Nanobody design against the putative mRNA interferase YoeB

The target is the putative mRNA interferase YoeB from Bacteroidales. Its site combines hydrophobic and charged helical residues with neighboring strands and the start of the chain.

Target sequence: MIYELEYTPEAEKDVKYLRKSGEKAAIVKLRKLLIELTEHPFTGTGHPKMLSGDRVGQWSRRITEKHRLVYLIDEKRMIVTIISASSHYGDK

Starting nanobody: QLQLVESGGGLVQAGGSMRLSCAASRNVPVFYTGWHRQAPGKQRELVAKIFGESIDYADSVKGRFTISRDNTKNTVYLQMNSLKVEDTAVYYCAAMSEETFKWYWGQGTQVTVSS

Modelled complex:
């Protein structure tokens, strides 16, 4: 069972920025998370957490202490949409 | 952009062996490469993968299949031994680009194992 990955324009910019930043630990973890999302999107490393409030339906995982991966899971279409992969504190 | 082309599939008798190849159209750095398969009426499943330096196999093929990679030829292989009728499927090569983190899939090659 394999999910496709889609990226929002924001997520594409985040990935490009992260690659250029040289933060190797974040890049290594992000790659692992993406593989997990394609194989089992509801479980895995990085403390998967369903968001609430304004972000109902979105999921979050920790890339590093500073970086979070935010995504949507569409089980019917078998698609995970990557919303963002950025360094933000205060995420819900 | 990146095209993956599978070859080596076909008809083989149970107990036999077959080697699949997956050639990349360009030398594009990838952090994931692997083989997946889809049997009739079933969902696509992982067979074998190379992720960084790790190699993993599905339990159903462990000990019988071997994935390997020749970086000088941008080619990934799947050596399949002791084939069973249950291994009948379309086999797909897949990779994730280091630059875009996007999936790239081949068009698939049919493997049919007859009893």
């Amino acid at each position: 069972m394999i999910y496709e990955l889609e990226y929002t324009p924001e997520a594409e910019k985040d990935v490009k920025y992260l690659r250029k930043s040289g933060e190797k630990a974040a890049i290594v973890k992000l790659r692992k998370l993406l593989i997990e999302l394609t194989e089992h999107p509801f479980t895995g490393t990085g403390h998967p957490k369903m968001l609430s409030g304004d972000r109902v339906g979105q999921w979050s995982r920790r890339i590093t202490e500073k970086h979070r991966l935010v995504y949507l899971i569409d089980e019917k279409r078998m698609i995970v949409t990557i919303i963002s992969a950025s360094s933000h504190y205060g995420d819900k | 952009q990146l095209q993956l082309v599978e070859s080596g599939g076909g008809l083989v008798q149970a107990g036999g062996s077959m080697r699949l190849s997956c050639a990349a159209s360009r030398n594009v750095p990838v952090f994931y490469t692997g083989w997946h398969r889809q049997a009739p009426g079933k969902q696509r499943e992982l067979v074998a993968k190379i992720f960084g330096e790790s190699i993993d196999y599905a339990d159903s093929v462990k000990g019988r299949f071997t994935i390997s990679r020749d970086n000088t030829k941008n080619t990934v292989y799947l050596q399949m031994n002791s084939l069973k009728v249950e291994d009948t499927a379309v086999y797909y090569c897949a990779a994730m680009s280091e630059e875009t983190f996007k999936w790239y899939w081949g068009q698939g090659t049919q493997v049919t194992v007859s009893s």

Every structure and binding effect described here is computed rather than measured. Residues are numbered sequentially along each chain, without an antibody scheme. Each round makes replacements in the running best binder, initially the starting nanobody, and is judged against it.

1. Q: Binder Phe51, in CDR2, rests against target Arg31, Lys32 and Ile35. Would phenylalanine 51 to tyrosine be worth keeping? A: No, predicted binding declines. Tyr51 touches only Ile35, and binder Phe101 loses target Arg19. The added hydroxyl may shift the fit, though the contacts leave the cause unclear.

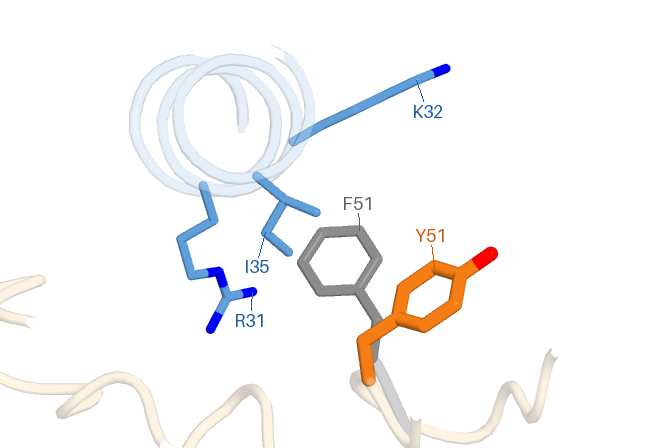
Phenylalanine 51 to tyrosine, with the old side chain gray, the new one orange, and target Arg31, Lys32 and Ile35 blue. Only one of the repeated predictions is pictured each time, with dashes for its possible hydrogen bonds; only those that persist from model to model count as bonds in the text.

2. Q: Binder Phe31 and Phe51 share target Arg31 and Ile35, Phe51 also meets Lys32, and Trp103 covers Leu5 and Thr38. What follows from phenylalanine 31 to tyrosine, phenylalanine 51 to glutamine and tryptophan 103 to glutamine? A: Predicted engagement is about the same, so the running best stands. Tyr31 keeps its partners, Gln51 keeps only Ile35, and Gln103 hydrogen-bonds to the target backbone at Tyr3 and Leu5. Gains and losses may cancel.

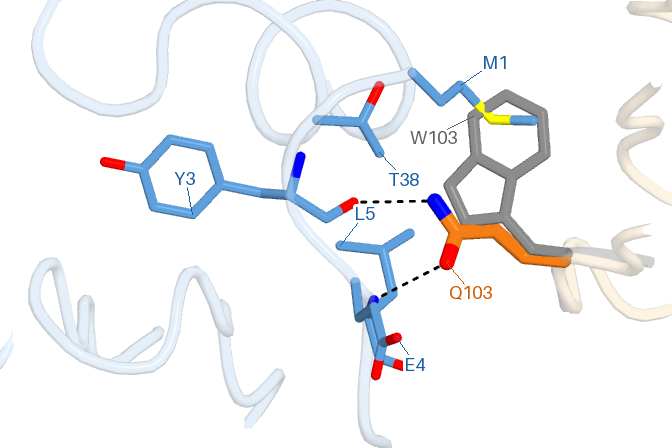
Tryptophan 103 to glutamine, with target Tyr3, Leu5 and Thr38.

3. Q: In CDR3, Met96 touches target Ile35, and Trp103 touches Leu5 and Thr38. Is the variant with methionine 96 to isoleucine and tryptophan 103 to tyrosine predicted to bind better? A: Yes, it is predicted better, and both replacements carry forward. Ile96 only grazes target Ile35, while Tyr103 brushes Ile2, Tyr3 and Leu5. These lighter contacts do not explain the gain.

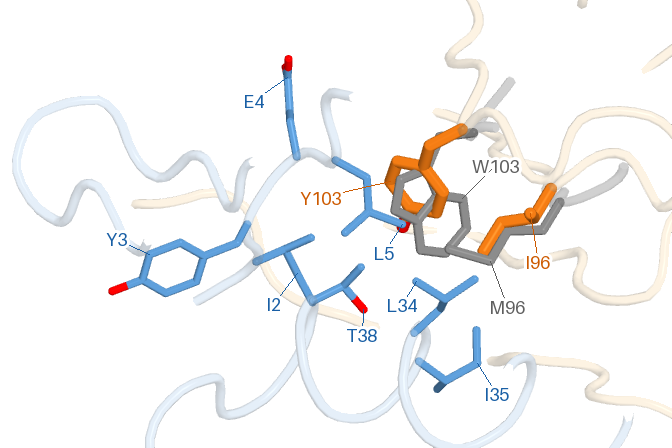
Methionine 96 to isoleucine and tryptophan 103 to tyrosine, with target Leu5, Ile35 and Thr38.

4. Q: Binder Phe51 still lies against target Arg31, Lys32 and Ile35. Could phenylalanine 51 to glutamate boost affinity? A: Yes, predicted binding rises, and Glu51 joins the running best. It touches only Ile35, while binder Tyr103 gains target Glu4 and Thr38, and binder Gln43 reaches Met1. A negative charge may suit the positive Arg31 and Lys32, although Glu51 forms no salt bridge.

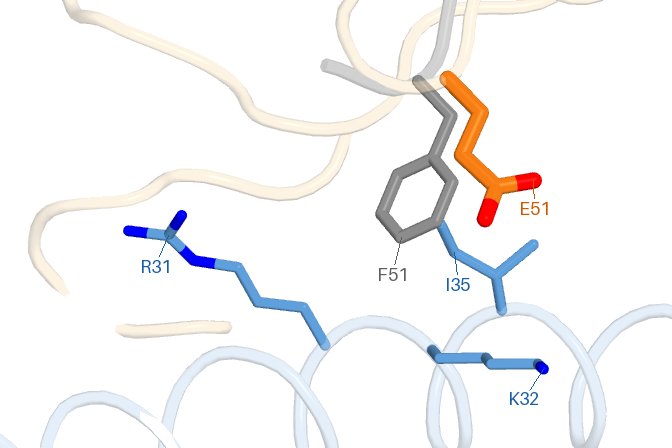
Phenylalanine 51 to glutamate, with target Arg31, Lys32 and Ile35.

5. Q: Binder Phe31 contacts target Arg31 and Ile35, and Glu51 contacts Ile35. Would phenylalanine 31 to tyrosine with glutamate 51 to leucine be worth adopting? A: No, predicted binding falls sharply, and the binder cannot be reliably placed. Losing the negative charge may contribute, but the two effects cannot be separated.

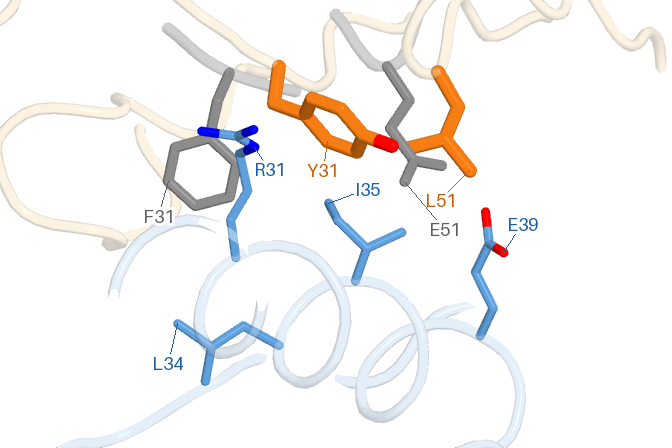
Phenylalanine 31 to tyrosine and glutamate 51 to leucine, with target Arg31, Ile35 and Glu39.

6. Q: The backbones of binder Glu99 and Phe101 hydrogen-bond to target Arg19 and Tyr7, respectively. The Phe101 ring sits in a patch of target Val15, Arg19, Ile27, Leu30, Arg31 and Leu34. How do glutamate 99 to glutamine and phenylalanine 101 to valine affect engagement? A: It is predicted to be far weaker, with no dependable bound structure. Valine is plausibly too small for this largely hydrophobic patch, though Gln99 may also matter.

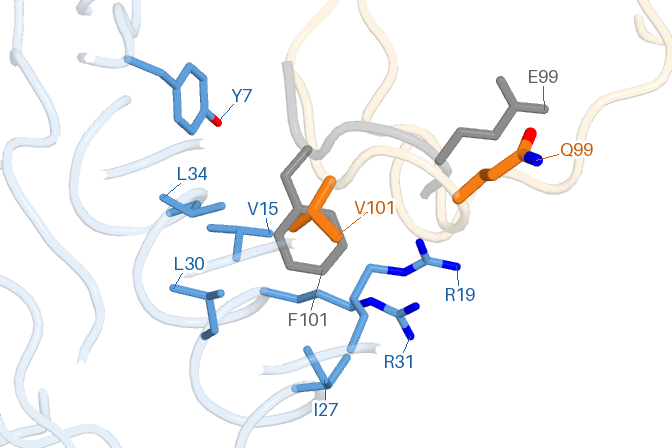
Glutamate 99 to glutamine and phenylalanine 101 to valine, with target Tyr7, Arg19 and Leu30.

7. Q: Binder Glu51 touches target Ile35. Is the glutamate 51 to valine variant predicted to be the better binder? A: No, it is predicted worse. Val51 still touches Ile35, which suggests that glutamate offers something beyond that contact, perhaps its charge.

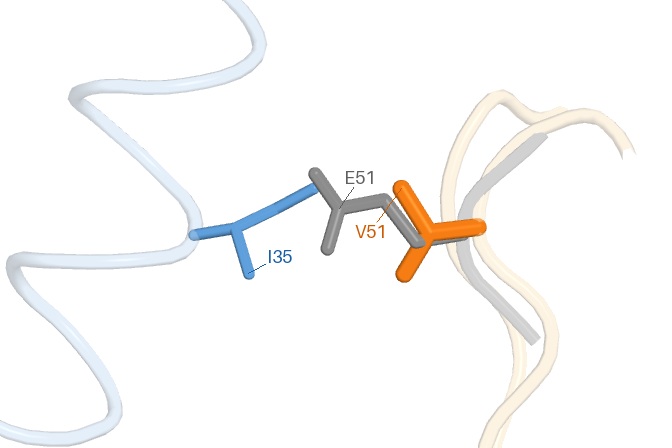
Glutamate 51 to valine, with target Ile35.

8. Q: Binder Lys49 forms a salt bridge with target Glu39, Phe101 occupies the hydrophobic patch, and Tyr103 meets Glu4, Leu5 and Thr38. Could lysine 49 to phenylalanine, phenylalanine 101 to isoleucine and tyrosine 103 to tryptophan strengthen binding? A: No, they are expected to weaken it greatly, and the binder's placement is uncertain. Removing both a charge pair and the ring at 101 is a likely cause.

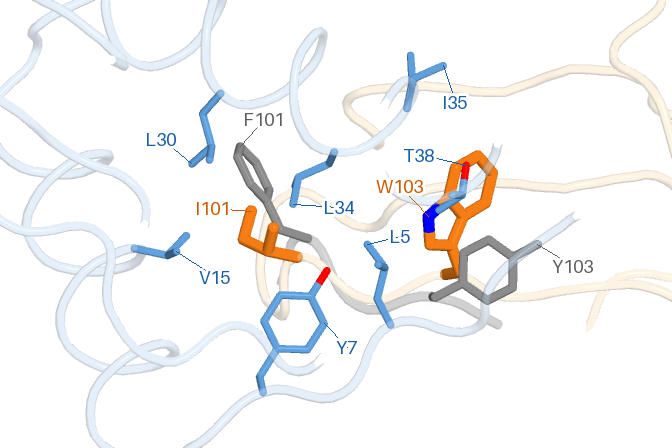
Phenylalanine 101 to isoleucine and tyrosine 103 to tryptophan, with target Leu5, Val15 and Leu34.

9. Q: Binder Tyr32, in CDR1, leans on target Ile35. Would tyrosine 32 to arginine be worth keeping? A: No, predicted binding drops steeply. Arg32 gains a hydrogen bond to target Thr38 and a salt bridge with Glu39, but leaves Ile35. Binder Glu51 also ends up near Glu39, so charge repulsion and lost hydrophobic contact may outweigh the new bonds.

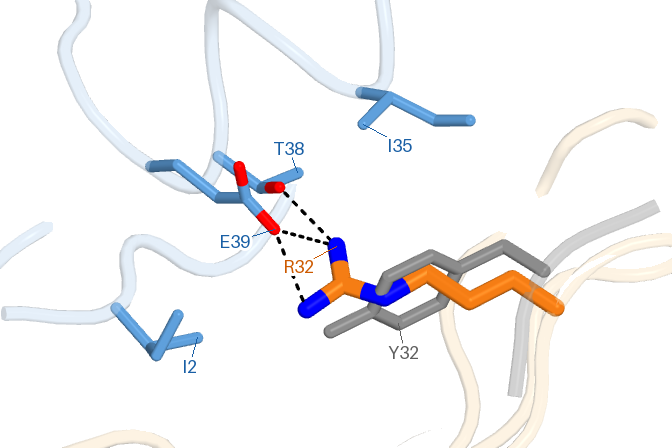
Tyrosine 32 to arginine, with target Ile35, Thr38 and Glu39.

10. Q: Binder Tyr32 touches target Ile35, Thr100 grazes Val15, and Tyr103 meets Glu4, Leu5 and Thr38. What follows from tyrosine 32 to phenylalanine, threonine 100 to asparagine and tyrosine 103 to glutamine? A: Predicted engagement is stronger, and all three carry forward. Phe32 keeps Ile35, Asn100 still grazes Val15, and Gln103 hydrogen-bonds to the target backbone at Tyr3 and Leu5. Binder Phe32, His36, Ile96 and Gln103 gather around target Met1. This hold on the start of the chain may explain the gain, though no single replacement can be credited.

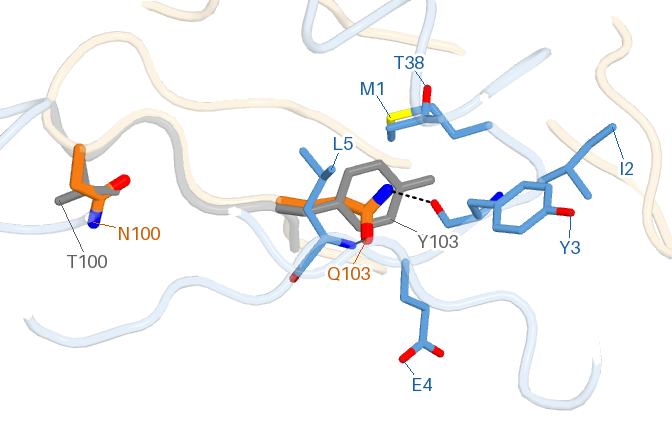
Threonine 100 to asparagine and tyrosine 103 to glutamine, with target Met1, Tyr3 and Leu5.

11. Q: Binder Glu51 touches target Ile35, while Glu98 makes a salt bridge with Arg31 and a backbone hydrogen bond to Arg19. Is the variant with glutamate 51 to tyrosine and glutamate 98 to tryptophan predicted to bind better? A: No, it is predicted far worse, without a trustworthy bound arrangement. Trading two acids for bulky rings probably suits this positive surface poorly.

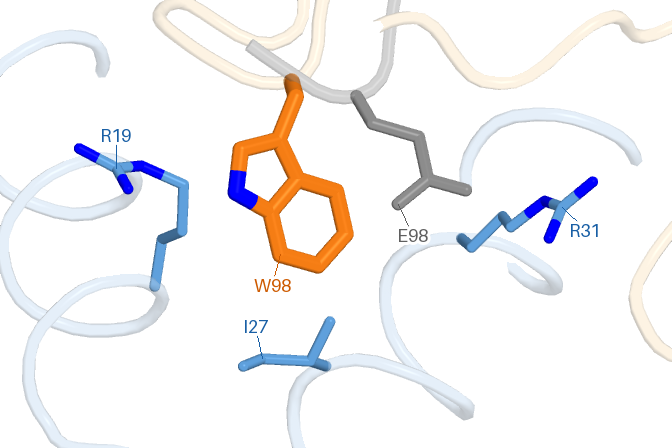
Glutamate 98 to tryptophan, with target Arg19, Ile27 and Arg31.

12. Q: Binder Phe32 touches target Met1 and Ile35, Lys49 pairs with Glu39, and Phe101 fills the hydrophobic patch. Could phenylalanine 32 to proline, lysine 49 to arginine and phenylalanine 101 to methionine boost affinity? A: No, computed binding is much weaker. Arg49 preserves the salt bridge, but Pro32 has no lasting contact, and Met101 misses target Arg19 and Ile27. The two lost rings are the likelier cause.

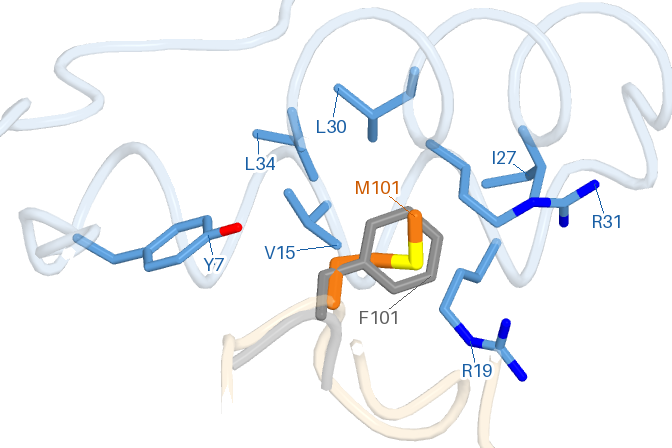
Phenylalanine 101 to methionine, with target Val15, Arg19, Ile27 and Leu34.

13. Q: Binder Val28, in CDR1, has no consistent target contact. Would valine 28 to serine be worth keeping? A: Not especially; predicted binding hardly changes, and Val28 stays. Ser28 finds no steady partner either, which probably explains the indifference.

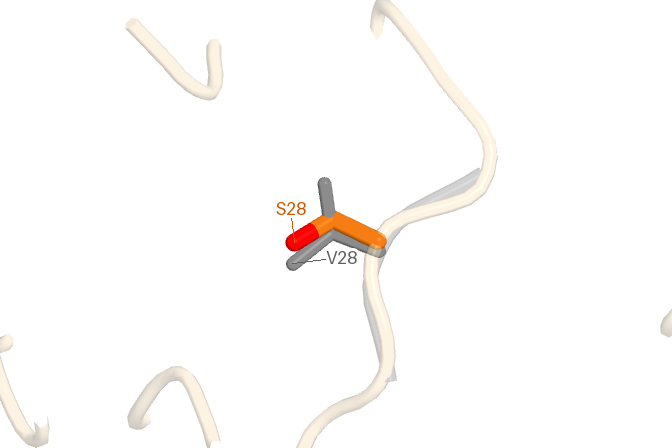
Valine 28 to serine, with no target residue near enough to draw.

14. Q: Binder Phe31 meets target Arg31 and Ile35, Ile96 meets Met1, and Glu98 engages Arg19 and Arg31. How do phenylalanine 31 to valine, isoleucine 96 to proline and glutamate 98 to arginine affect engagement? A: It is predicted to be far weaker, and no reliable complex emerges. Arg98 may repel the target's arginines, proline may distort CDR3, and valine offers less surface.

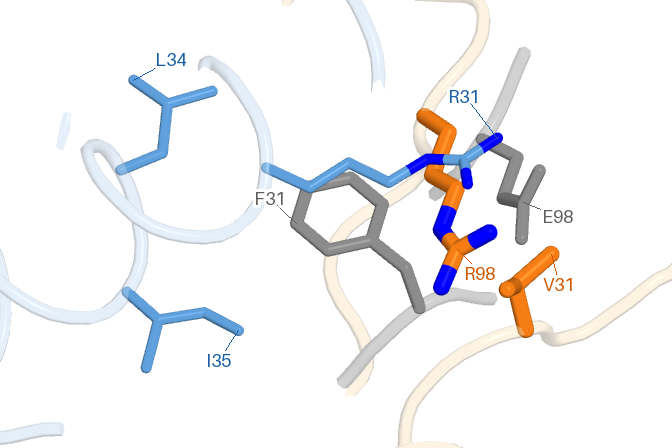
Phenylalanine 31 to valine and glutamate 98 to arginine, overlaid on the running best's pose, with target Arg31, Leu34 and Ile35.

15. Q: Binder Phe31 lies on target Arg31 and Ile35, Ile96 on Met1, and Phe101 on the hydrophobic patch. Is the variant with phenylalanine 31 to aspartate, isoleucine 96 to tyrosine and phenylalanine 101 to aspartate predicted to bind better? A: No, it is predicted much worse, and its position is unresolved. Burying a charge among the target's hydrophobic side chains is one likely cost.

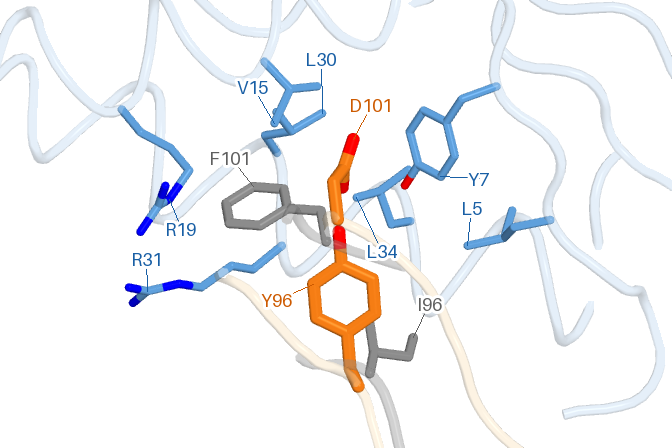
Isoleucine 96 to tyrosine and phenylalanine 101 to aspartate, overlaid on the running best's pose, with target Val15, Leu30 and Leu34.

16. Q: Starting from those same contacts, could phenylalanine 31 to tyrosine, isoleucine 96 to tyrosine and phenylalanine 101 to methionine improve binding? A: No, modelled binding falls greatly. Tyr31 keeps its partners and Tyr96 reaches target Leu5, Leu34 and Ile35, but Met101 misses Arg19 and Ile27. Binder Phe32 loses target Met1 and Ile35. Tyr96 may crowd it out, while methionine covers less of the patch.

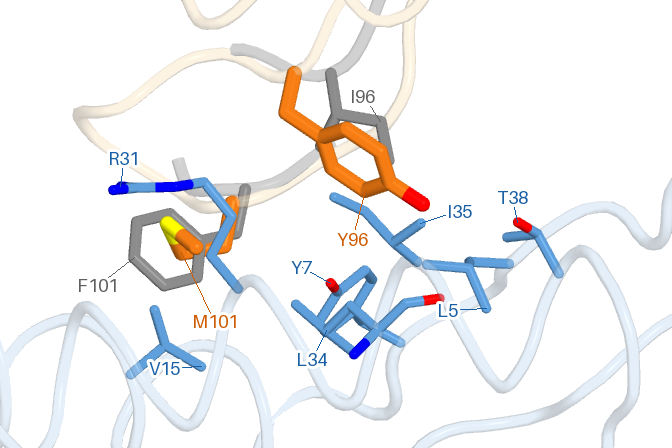
Isoleucine 96 to tyrosine and phenylalanine 101 to methionine, with target Leu5, Leu34 and Ile35.

17. Q: Binder Phe32 touches target Met1 and Ile35, Glu51 touches Ile35, and Gln103 meets Met1 and Glu4 while bonding to the backbone of Tyr3 and Leu5. Would phenylalanine 32 to tyrosine, glutamate 51 to valine and glutamine 103 to leucine be worth adopting? A: Not especially; predicted binding is similar, and the running best stands. Tyr32 and Val51 touch Ile35, and Leu103 rests on Leu5 without the hydrogen bonds. New contacts from binder Trp105 to target Ile2 and Glu4 may compensate.

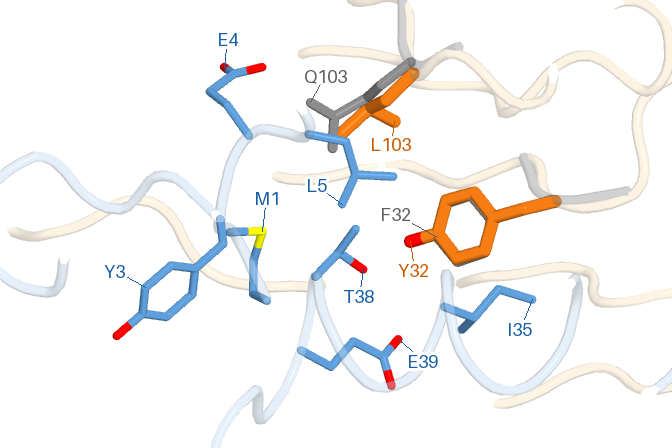
Phenylalanine 32 to tyrosine and glutamine 103 to leucine, with target Met1, Leu5 and Ile35.

The overall best design comes from round 10 and differs from the start by Phe32, Glu51, Ile96, Asn100 and Gln103. It is predicted to bind far better than the starting nanobody, and its interface is modelled with confidence.

Final sequence: QLQLVESGGGLVQAGGSMRLSCAASRNVPVFFTGWHRQAPGKQRELVAKIEGESIDYADSVKGRFTISRDNTKNTVYLQMNSLKVEDTAVYYCAAISEENFKQYWGQGTQVTVSS

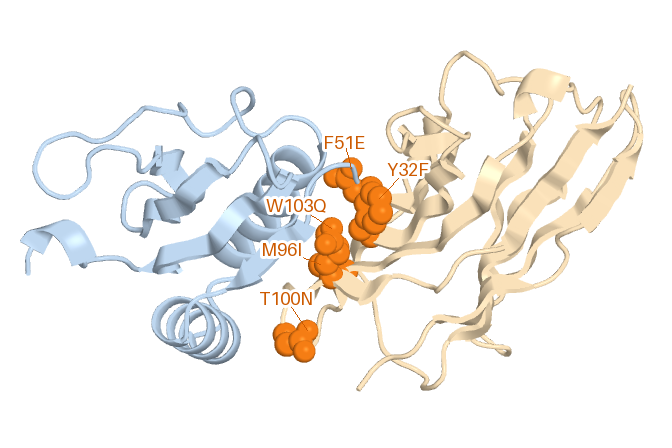
The final complex, with the target pale blue, the binder pale orange, and side chains that differ from the start as orange spheres.

The predictions favor phenylalanine at binder position 101 for the target's hydrophobic patch, although it is only ever replaced alongside other residues. They favor aromatic rings at binder 31 and 32 over target Ile35, and complementary charges: binder Glu98 for target Arg31, binder Lys49 for target Glu39, and glutamate over phenylalanine, tyrosine or valine at binder 51. At the start of the target chain, they favor binder Ile96 against Met1 and Gln103 bonding to the backbone, though position 103 accepts other side chains in some combinations.

The predictions argue against arginine at binder 32, and against combinations that remove the ring at 101, give up the acid at 98, or put proline at 32 or proline or tyrosine at 96.